User: The target is an Ig-like domain-containing protein from Parachela. Its sequence, possibly a single domain, is: MSAPKFESNLSPKKSEVIEMSGARFLAKVSGNPKPKIQWFKNDEPLVIVDARHSKLHIIEESDGTVGLNFVESAADDDATYKCVATNEHGKAESQCDLMVEAMPEAMKAQFK

The starting nanobody is: EVQLVESGGGLVQAGGSLRLSCVASGITEDMELVAWYRQPPGNERDWVATIFGDKTAYADSVKGRFTVSRDNAKNTLYLQMNSLEPEDTATYYCWDYQRDIWGQGTLVTVSS

Co-folded model of the target and the binder:
């Protein structure tokens, strides 16, 4: 029985990418019972409306690996993200920043 | 100080091939979005090709004849130009989007 703990915090702590490129944040969480994971974007609960069509995927593996995978970043993905791990014995959190540089429409058009 | 240097230009007969190189110096981070432009004599600089992460894009006039590639270990961008036509005569420049810097250019002359 143990409170949640980030054995490794979200990494990278900060990532700066150009719009349409990928980004990924990973952490390792321990705790017994296995912690429940909740994600926040700019202090609001992270919402993924349609996981089948979303370019943002939540990573949660049995070995305690948790993370976010941005397959193709958008300008409005620019935010602070927080992972909160909770069980009956406690709570832990880790956060990271994604900065997205917008791409001019003329340049985005090159890749249609 | 970051600098881009193009090389590989020269005189070639129509139907021939050339490979241009763009070597970056003074870089502390990888070039994620880089492009080739060309300026025909007496004309404005025109877009040729872009490489962005794993994605490539080409102007219609060079599609199928030119190939852009990159060697990150050498900080070098390449432009393979095949089936050259007199209309390809221009000074060719490489451009690093993120730093907004240009090379000095390398002259390509295609004779008929």
């Amino acid at each position: 029985m143990s409170a949640p703990k980030f054995e490794s915090n979200l990494s990278p702590k900060k990532s700066e990418v150009i719009e349409m490129s990928g980004a990924r944040f990973l952490a390792k969480v321990s705790g017994n019972p296995k912690p429940k994971i909740q994600w926040f974007k700019n202090d609001e609960p992270l919402v993924i409306v349609d996981a089948r069509h979303s370019k943002l995927h939540i990573i949660e593996e049995s070995d305690g690996t948790v993370g976010l995978n941005f397959v193709e970043s958008a300008a409005d993905d620019d935010a602070t993200y927080k992972c909160v791990a909770t069980n009956e014995h406690g709570k832990a959190e880790s956060q990271c920043d994604l900065m997205v540089e917008a791409m001019p429409e003329a340049m985005k058009a090159q890749f249609k | 100080e970051v600098q881009l240097v193009e090389s590989g230009g020269g005189l070639v007969q129509a139907g021939g091939s050339l490979r241009l190189s763009c070597v970056a110096s003074g870089i502390t981070e990888d070039m994620e979005l880089v492009a080739w432009y060309r300026q025909p004599p007496g004309n404005e600089r025109d877009w040729v090709a872009t490489i962005f992460g794993d994605k490539t894009a080409y102007a219609d006039s060079v599609k199928g004849r030119f190939t852009v590639s990159r060697d990150n270990a050498k900080n070098t961008l390449y432009l393979q130009m095949n089936s050259l036509e007199p209309e390809d005569t221009a000074t060719y420049y490489c451009w690093d989007y993120q730093r907004d810097i240009w090379g000095q250019g390398t002259l390509v002359t295609v004779s008929s």

Where do they meet?

Expert: The modelled site is largely hydrophobic, spanning target Ile18 on a strand, Met20 and Met103 in loops, and helical Met107 and Phe111, with polar Glu101 and Gln110 alongside. Numbering runs sequentially along each chain, without an antibody scheme. All structures and binding effects here are computed, with no experimental test.

User: What do the substitutions L33A, T50H and F52Y do?

Expert: Binder Leu33, in CDR1, touches target Ile18 and Met107. In CDR2, Thr50 hydrogen-bonds to target Gln110 and touches Phe111, while Phe52 nestles among target Ile18, Met20, Met103 and Phe111. Predicted affinity decreases sharply. No reliable pose emerges, but alanine may leave a gap while the larger residues crowd the site.

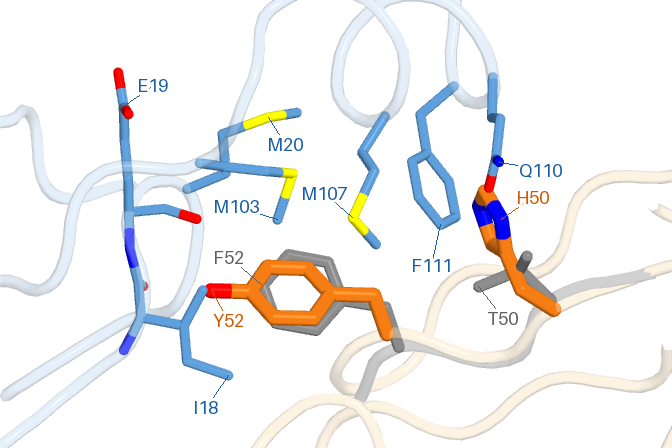
F52Y and T50H overlaid on the earlier pose near target Met20, Gln110 and Phe111, with old side chains gray, new ones orange and target residues blue. The close-ups each come from a single predicted structure, whose polar contacts are dashed; some don't hold up in repeat predictions, and the text doesn't count them.

User: And E32D with W95Y?

Expert: Binder Glu32 rests against target Ile18, and CDR3's Trp95 against target Met107. This variant scores below the start. Its placement is uncertain, though both smaller side chains might fall short of their partners.

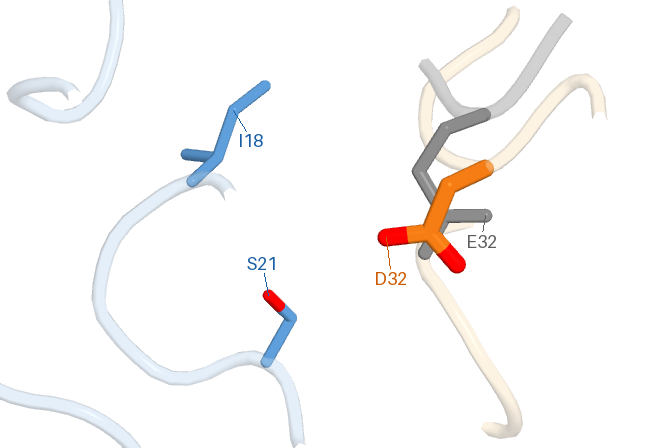
E32D beside target Ile18 and Ser21.

User: What about L33M and F52D?

Expert: Both original residues help cover target Ile18. The predicted effect is strongly negative. The new contacts are unresolved, but burying aspartate's charge among hydrophobic residues is probably costly.

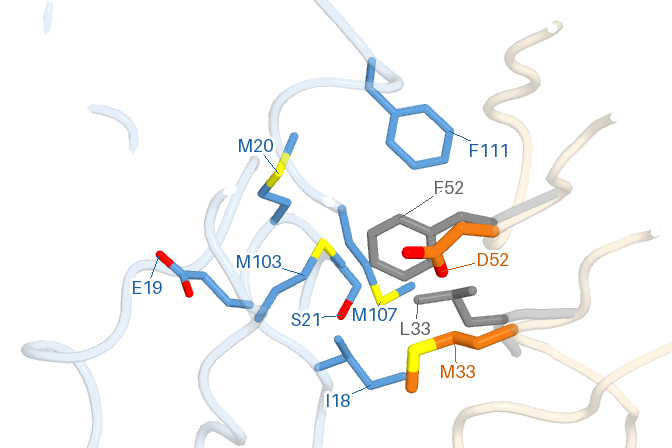
F52D and L33M overlaid near target Ile18, Met20 and Met107.

User: How about K55M, T56W and Y97E?

Expert: Binder Lys55 leans on target Phe111, which binder Thr56 only grazes. CDR3's Tyr97 contacts target Ile18, Glu101, Pro104 and Met107, hydrogen-bonding to Glu101 and the Ala102 backbone. Predicted affinity is far lower, with no dependable pose. The new glutamate might repel target Glu101.

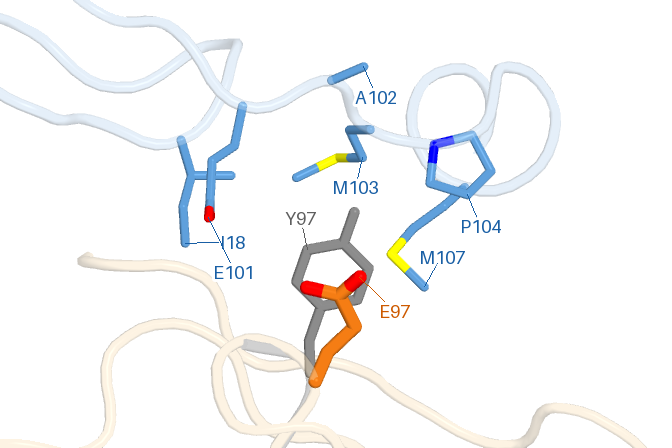
Y97E near target Glu101, Pro104 and Met107.

User: What happens with L33I, T50G and F52Y?

Expert: These positions span target Ile18, Gln110 and Phe111. The variant greatly underperforms in silico. Its geometry is unclear, but glycine cannot supply threonine's side-chain hydrogen bond, which may contribute.

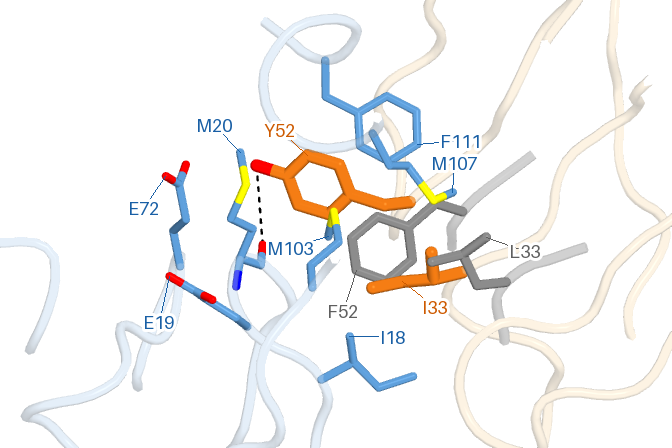
F52Y and L33I near target Ile18, Met107 and Phe111.

User: And E32G with F52R?

Expert: Binder Glu32 borders target Ile18, and Phe52 fills the adjoining hydrophobic patch. Predicted affinity decreases steeply, without a convincing pose. Arginine is plausibly too long and charged for that patch.

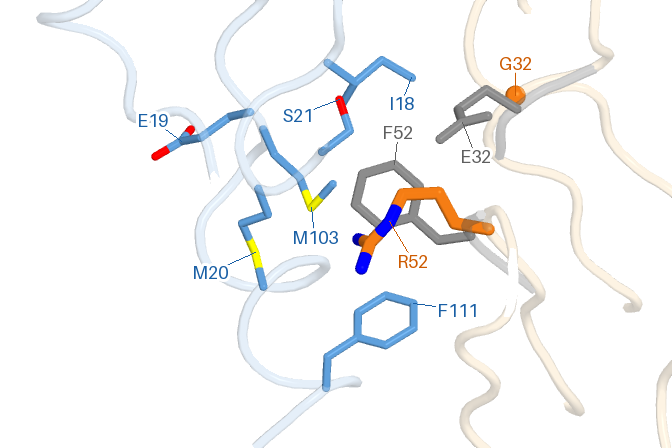
F52R and E32G overlaid near target Ile18, Met20 and Phe111.

User: What do T50V, K55L and Q98R give?

Expert: Binder Thr50 and Lys55 meet target Phe111, and CDR3's Gln98 meets target Ile18. The variant scores far below the start and cannot be placed reliably. Valine mimics threonine's shape but lacks its hydroxyl for target Gln110, one possible cause.

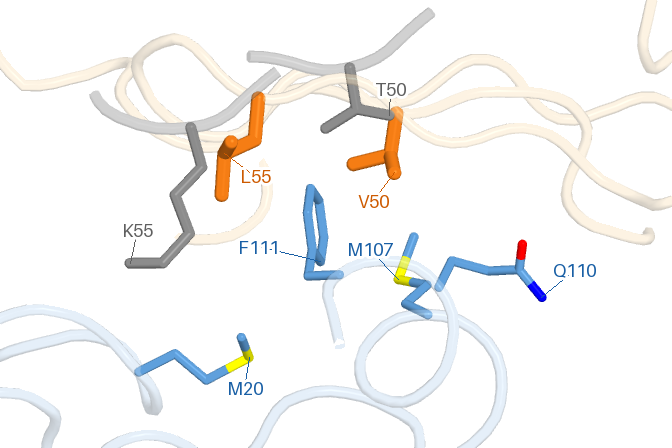
T50V and K55L near target Gln110 and Phe111.

User: How do F52K and K55L fare?

Expert: Both replace contacts with target Phe111. Predicted affinity is much lower. With no trustworthy pose, I can only infer that lysine's charge suits the hydrophobic patch poorly.

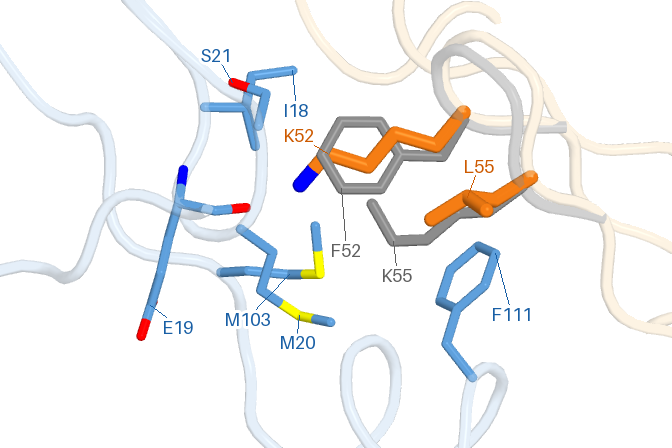
F52K and K55L overlaid near target Met20, Met103 and Phe111.

User: What about E32N, F52L and Y97H?

Expert: All three original residues touch target Ile18, and Tyr97 also bonds to target Glu101. Predicted affinity is essentially unchanged, so the start remains the best design so far. Leu52 keeps phenylalanine's partners, suggesting a ring is unnecessary there. Asn32 only brushes target Ile18, His97 retains just target Met107, and binder Leu33 gains target Met103, perhaps offsetting those losses.

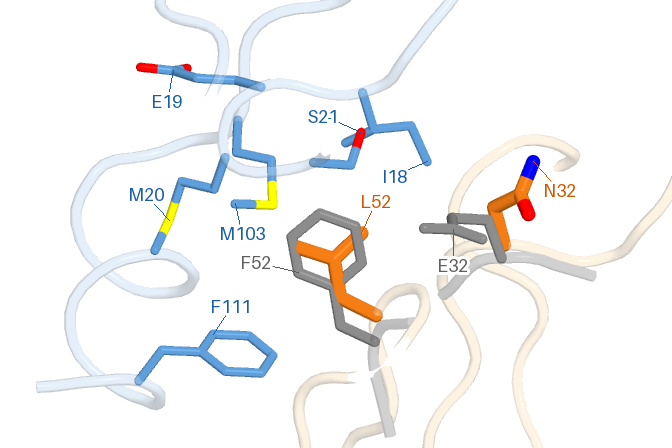
F52L and E32N near target Ile18, Met20 and Met103.

User: And E32F with Y97R?

Expert: Binder Glu32 adjoins target Ile18, while Tyr97 also reaches target Pro104 and Met107. The predicted effect is heavily negative, leaving the arrangement uncertain. Phenylalanine may crowd the strand, or arginine may fit worse than a flat ring.

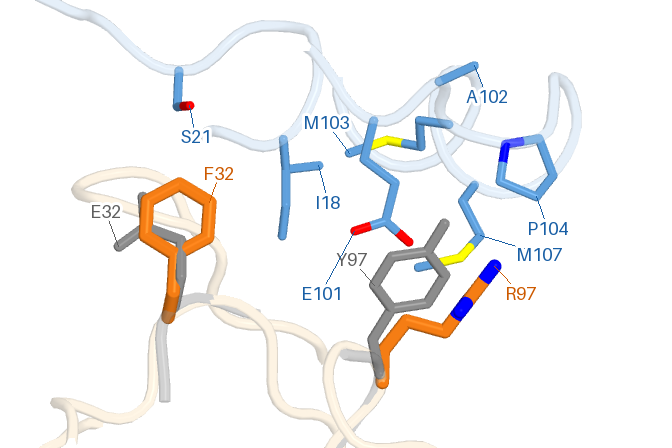
Y97R and E32F overlaid near target Ile18, Glu101 and Met107.

User: What comes of A57I and Y97P?

Expert: CDR2's Ala57 lies against target Gln110 and Phe111, and Tyr97 against target Met107. This variant scores far below the start, with no settled pose. Isoleucine could crowd the helix, and proline could distort CDR3.

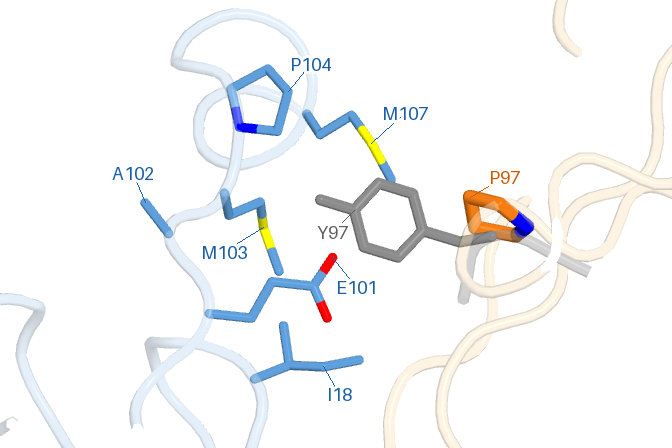
Y97P overlaid near target Glu101, Pro104 and Met107.

User: And F52P with A57F?

Expert: Both original side chains touch target Phe111. Predicted affinity decreases greatly. No contacts can be trusted, but proline may bend CDR2, and phenylalanine may overfill alanine's space.

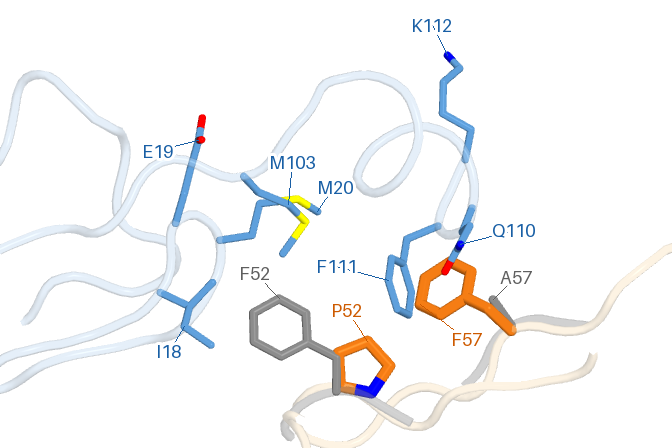
F52P and A57F overlaid near target Met20, Gln110 and Phe111.

User: What about W95R and Q98L?

Expert: Binder Trp95 covers target Met107, and Gln98 touches target Ile18. The variant underperforms severely in silico and lacks a clear pose. Losing a broad ring against methionine is a plausible reason.

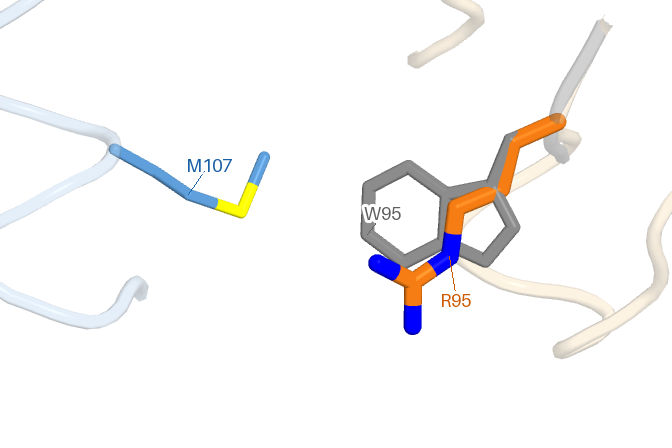
W95R overlaid beside target Met107.

User: How does F52L do with K55F?

Expert: Binder Phe52 and Lys55 share target Phe111. Predicted affinity is far lower, and the geometry is unresolved. Because Leu52 is tolerated in an earlier combination, suspicion falls on Phe55, though no variant isolates it.

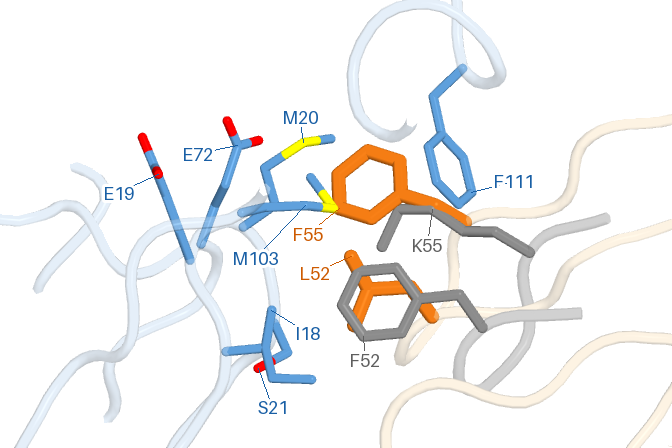
F52L and K55F near target Met20, Glu72 and Phe111.

User: And E32I, T50V and Y97I?

Expert: Binder Glu32 touches target Ile18, while Thr50 and Tyr97 hydrogen-bond to target Gln110 and Glu101, respectively. The predicted effect is strongly negative, with no credible placement. Stripping out these polar groups may remove bonds that orient the nanobody.

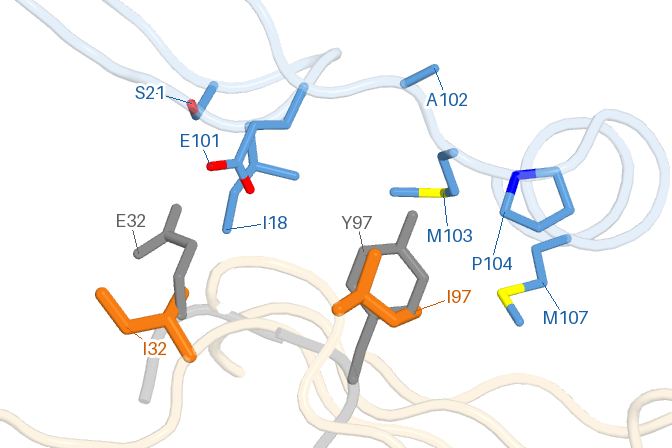
Y97I and E32I near target Ile18, Ser21 and Glu101.

User: What about F52V and D54R?

Expert: Binder Phe52 occupies the hydrophobic patch, whereas nearby Asp54 has no consistent target contact. Predicted affinity increases, making this the best design so far, and both substitutions carry forward.

Val52 contacts target Met20, Ser21, Met103 and Phe111, giving up Ile18, and Arg54 skims target Val71. Binder Glu32 gains target Val17 and a hydrogen bond to the Ile18 backbone, and binder Leu33 gains target Met103. Tyr97 loses its bond to target Glu101. A compact hydrophobic residue may let CDR1 settle closer, and arginine may suit the vicinity of acidic target Glu72, but their contributions cannot be separated.

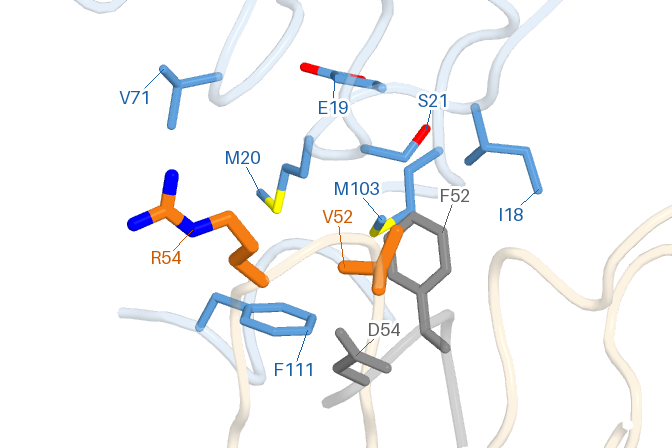
F52V and D54R near target Met20, Val71 and Phe111.

User: From there, what do L33P, T50I and R54H do?

Expert: Binder Leu33 now touches target Ile18, Met103 and Met107, Thr50 bonds to target Gln110, and Arg54 grazes target Val71. The variant scores far below the best design so far. Its pose is doubtful, but proline may deform CDR1, and isoleucine lacks threonine's hydroxyl.

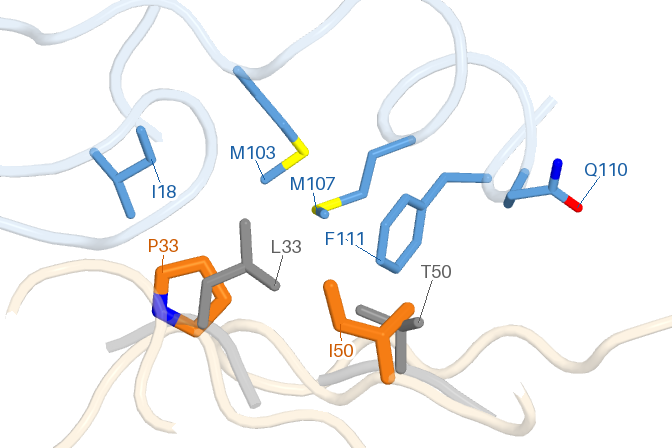
L33P and T50I near target Ile18, Met107 and Gln110.

User: And D30P, E32Q and K55R?

Expert: CDR1's Asp30 makes no lasting contact. Glu32 touches target Val17 and Ile18, hydrogen-bonding to Ser21 and the Ile18 backbone. Binder Lys55 now meets target Met20 and Phe111 and forms a salt bridge with Glu72. This variant outperforms the best design so far in silico, so all three substitutions are kept.

Gln32 preserves glutamate's contacts and adds a bond to the target Glu16 backbone, plausibly because its amide can donate hydrogen bonds as well as accept them. Arg55 keeps target Phe111 and the salt bridge, but leaves Met20 and sits near the like charge of the target's own Lys55. Pro30 has no steady partner, though it might stiffen CDR1. Binder Tyr97 regains its bond to target Glu101, while Gln98 loses target Ile18. No single substitution can take the credit.

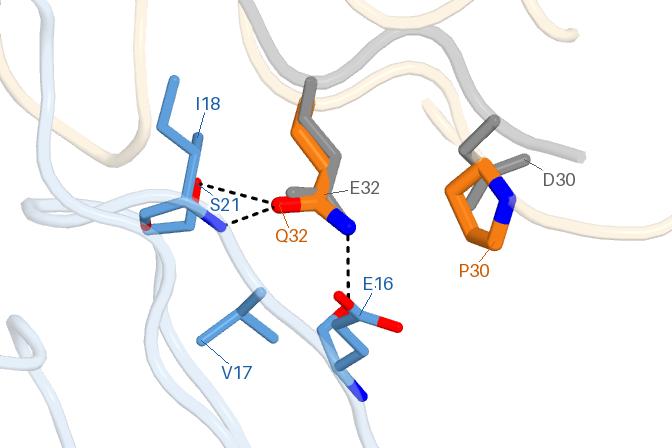
E32Q and D30P with target Glu16, Val17, Ile18 and Ser21.

User: What about Q32W and A57Q?

Expert: Binder Gln32 bonds along the target strand, and Ala57 tucks against target Gln110 and Phe111. Predicted affinity is much lower, so neither is kept. No firm pose results, but tryptophan probably disrupts those bonds, and glutamine may crowd the helix.

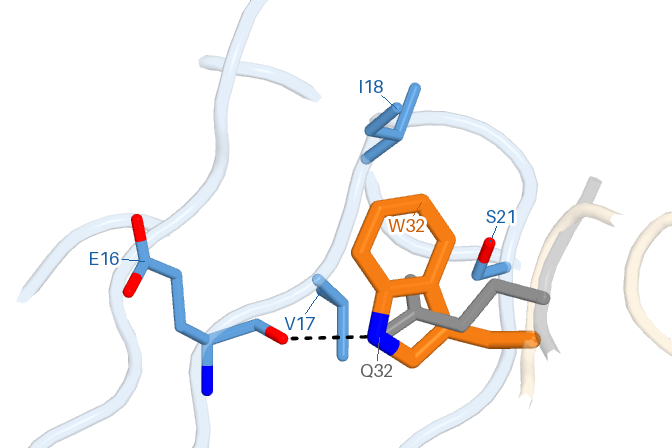
Q32W near target Glu16, Ile18 and Ser21.

User: Which design is best overall?

Expert: The one carrying D30P, E32Q, F52V, D54R and K55R scores far above the start, with moderate confidence in its predicted interface. Its sequence is: EVQLVESGGGLVQAGGSLRLSCVASGITEPMQLVAWYRQPPGNERDWVATIVGRRTAYADSVKGRFTVSRDNAKNTLYLQMNSLEPEDTATYYCWDYQRDIWGQGTLVTVSS

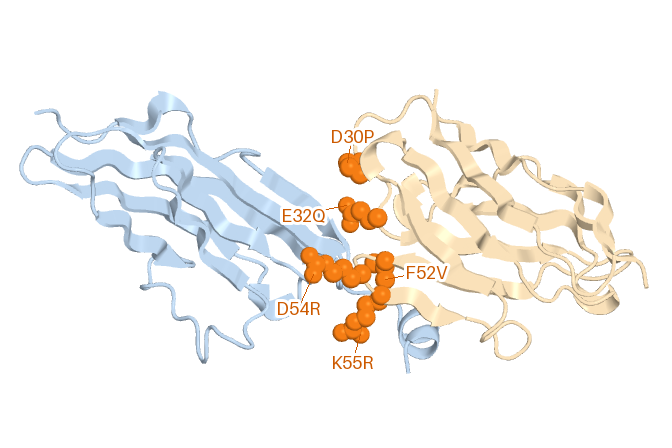
The final complex, with the target pale blue, the binder pale orange and substituted side chains as orange spheres.

User: What does this target want from a binder?

Expert: The predictions favor a hydrophobic center: binder Leu33 and a compact Val52 against the target's methionine-rich patch, with rings at binder positions 95 and 97 over target Met107. Around it, they favor polar partners: Gln32 for the target strand's backbone, Thr50 for target Gln110, Tyr97 for target Glu101, and a positive residue at binder position 55 for target Glu72. Binder Arg54 rests on target Val71, and framework Trp47 on target Gln110.

They disfavor charge at binder position 52, bulk at 32 or 57, replacing Thr50, and proline at 33, 52 or 97. Every variant combines substitutions, so each of these preferences is an inference.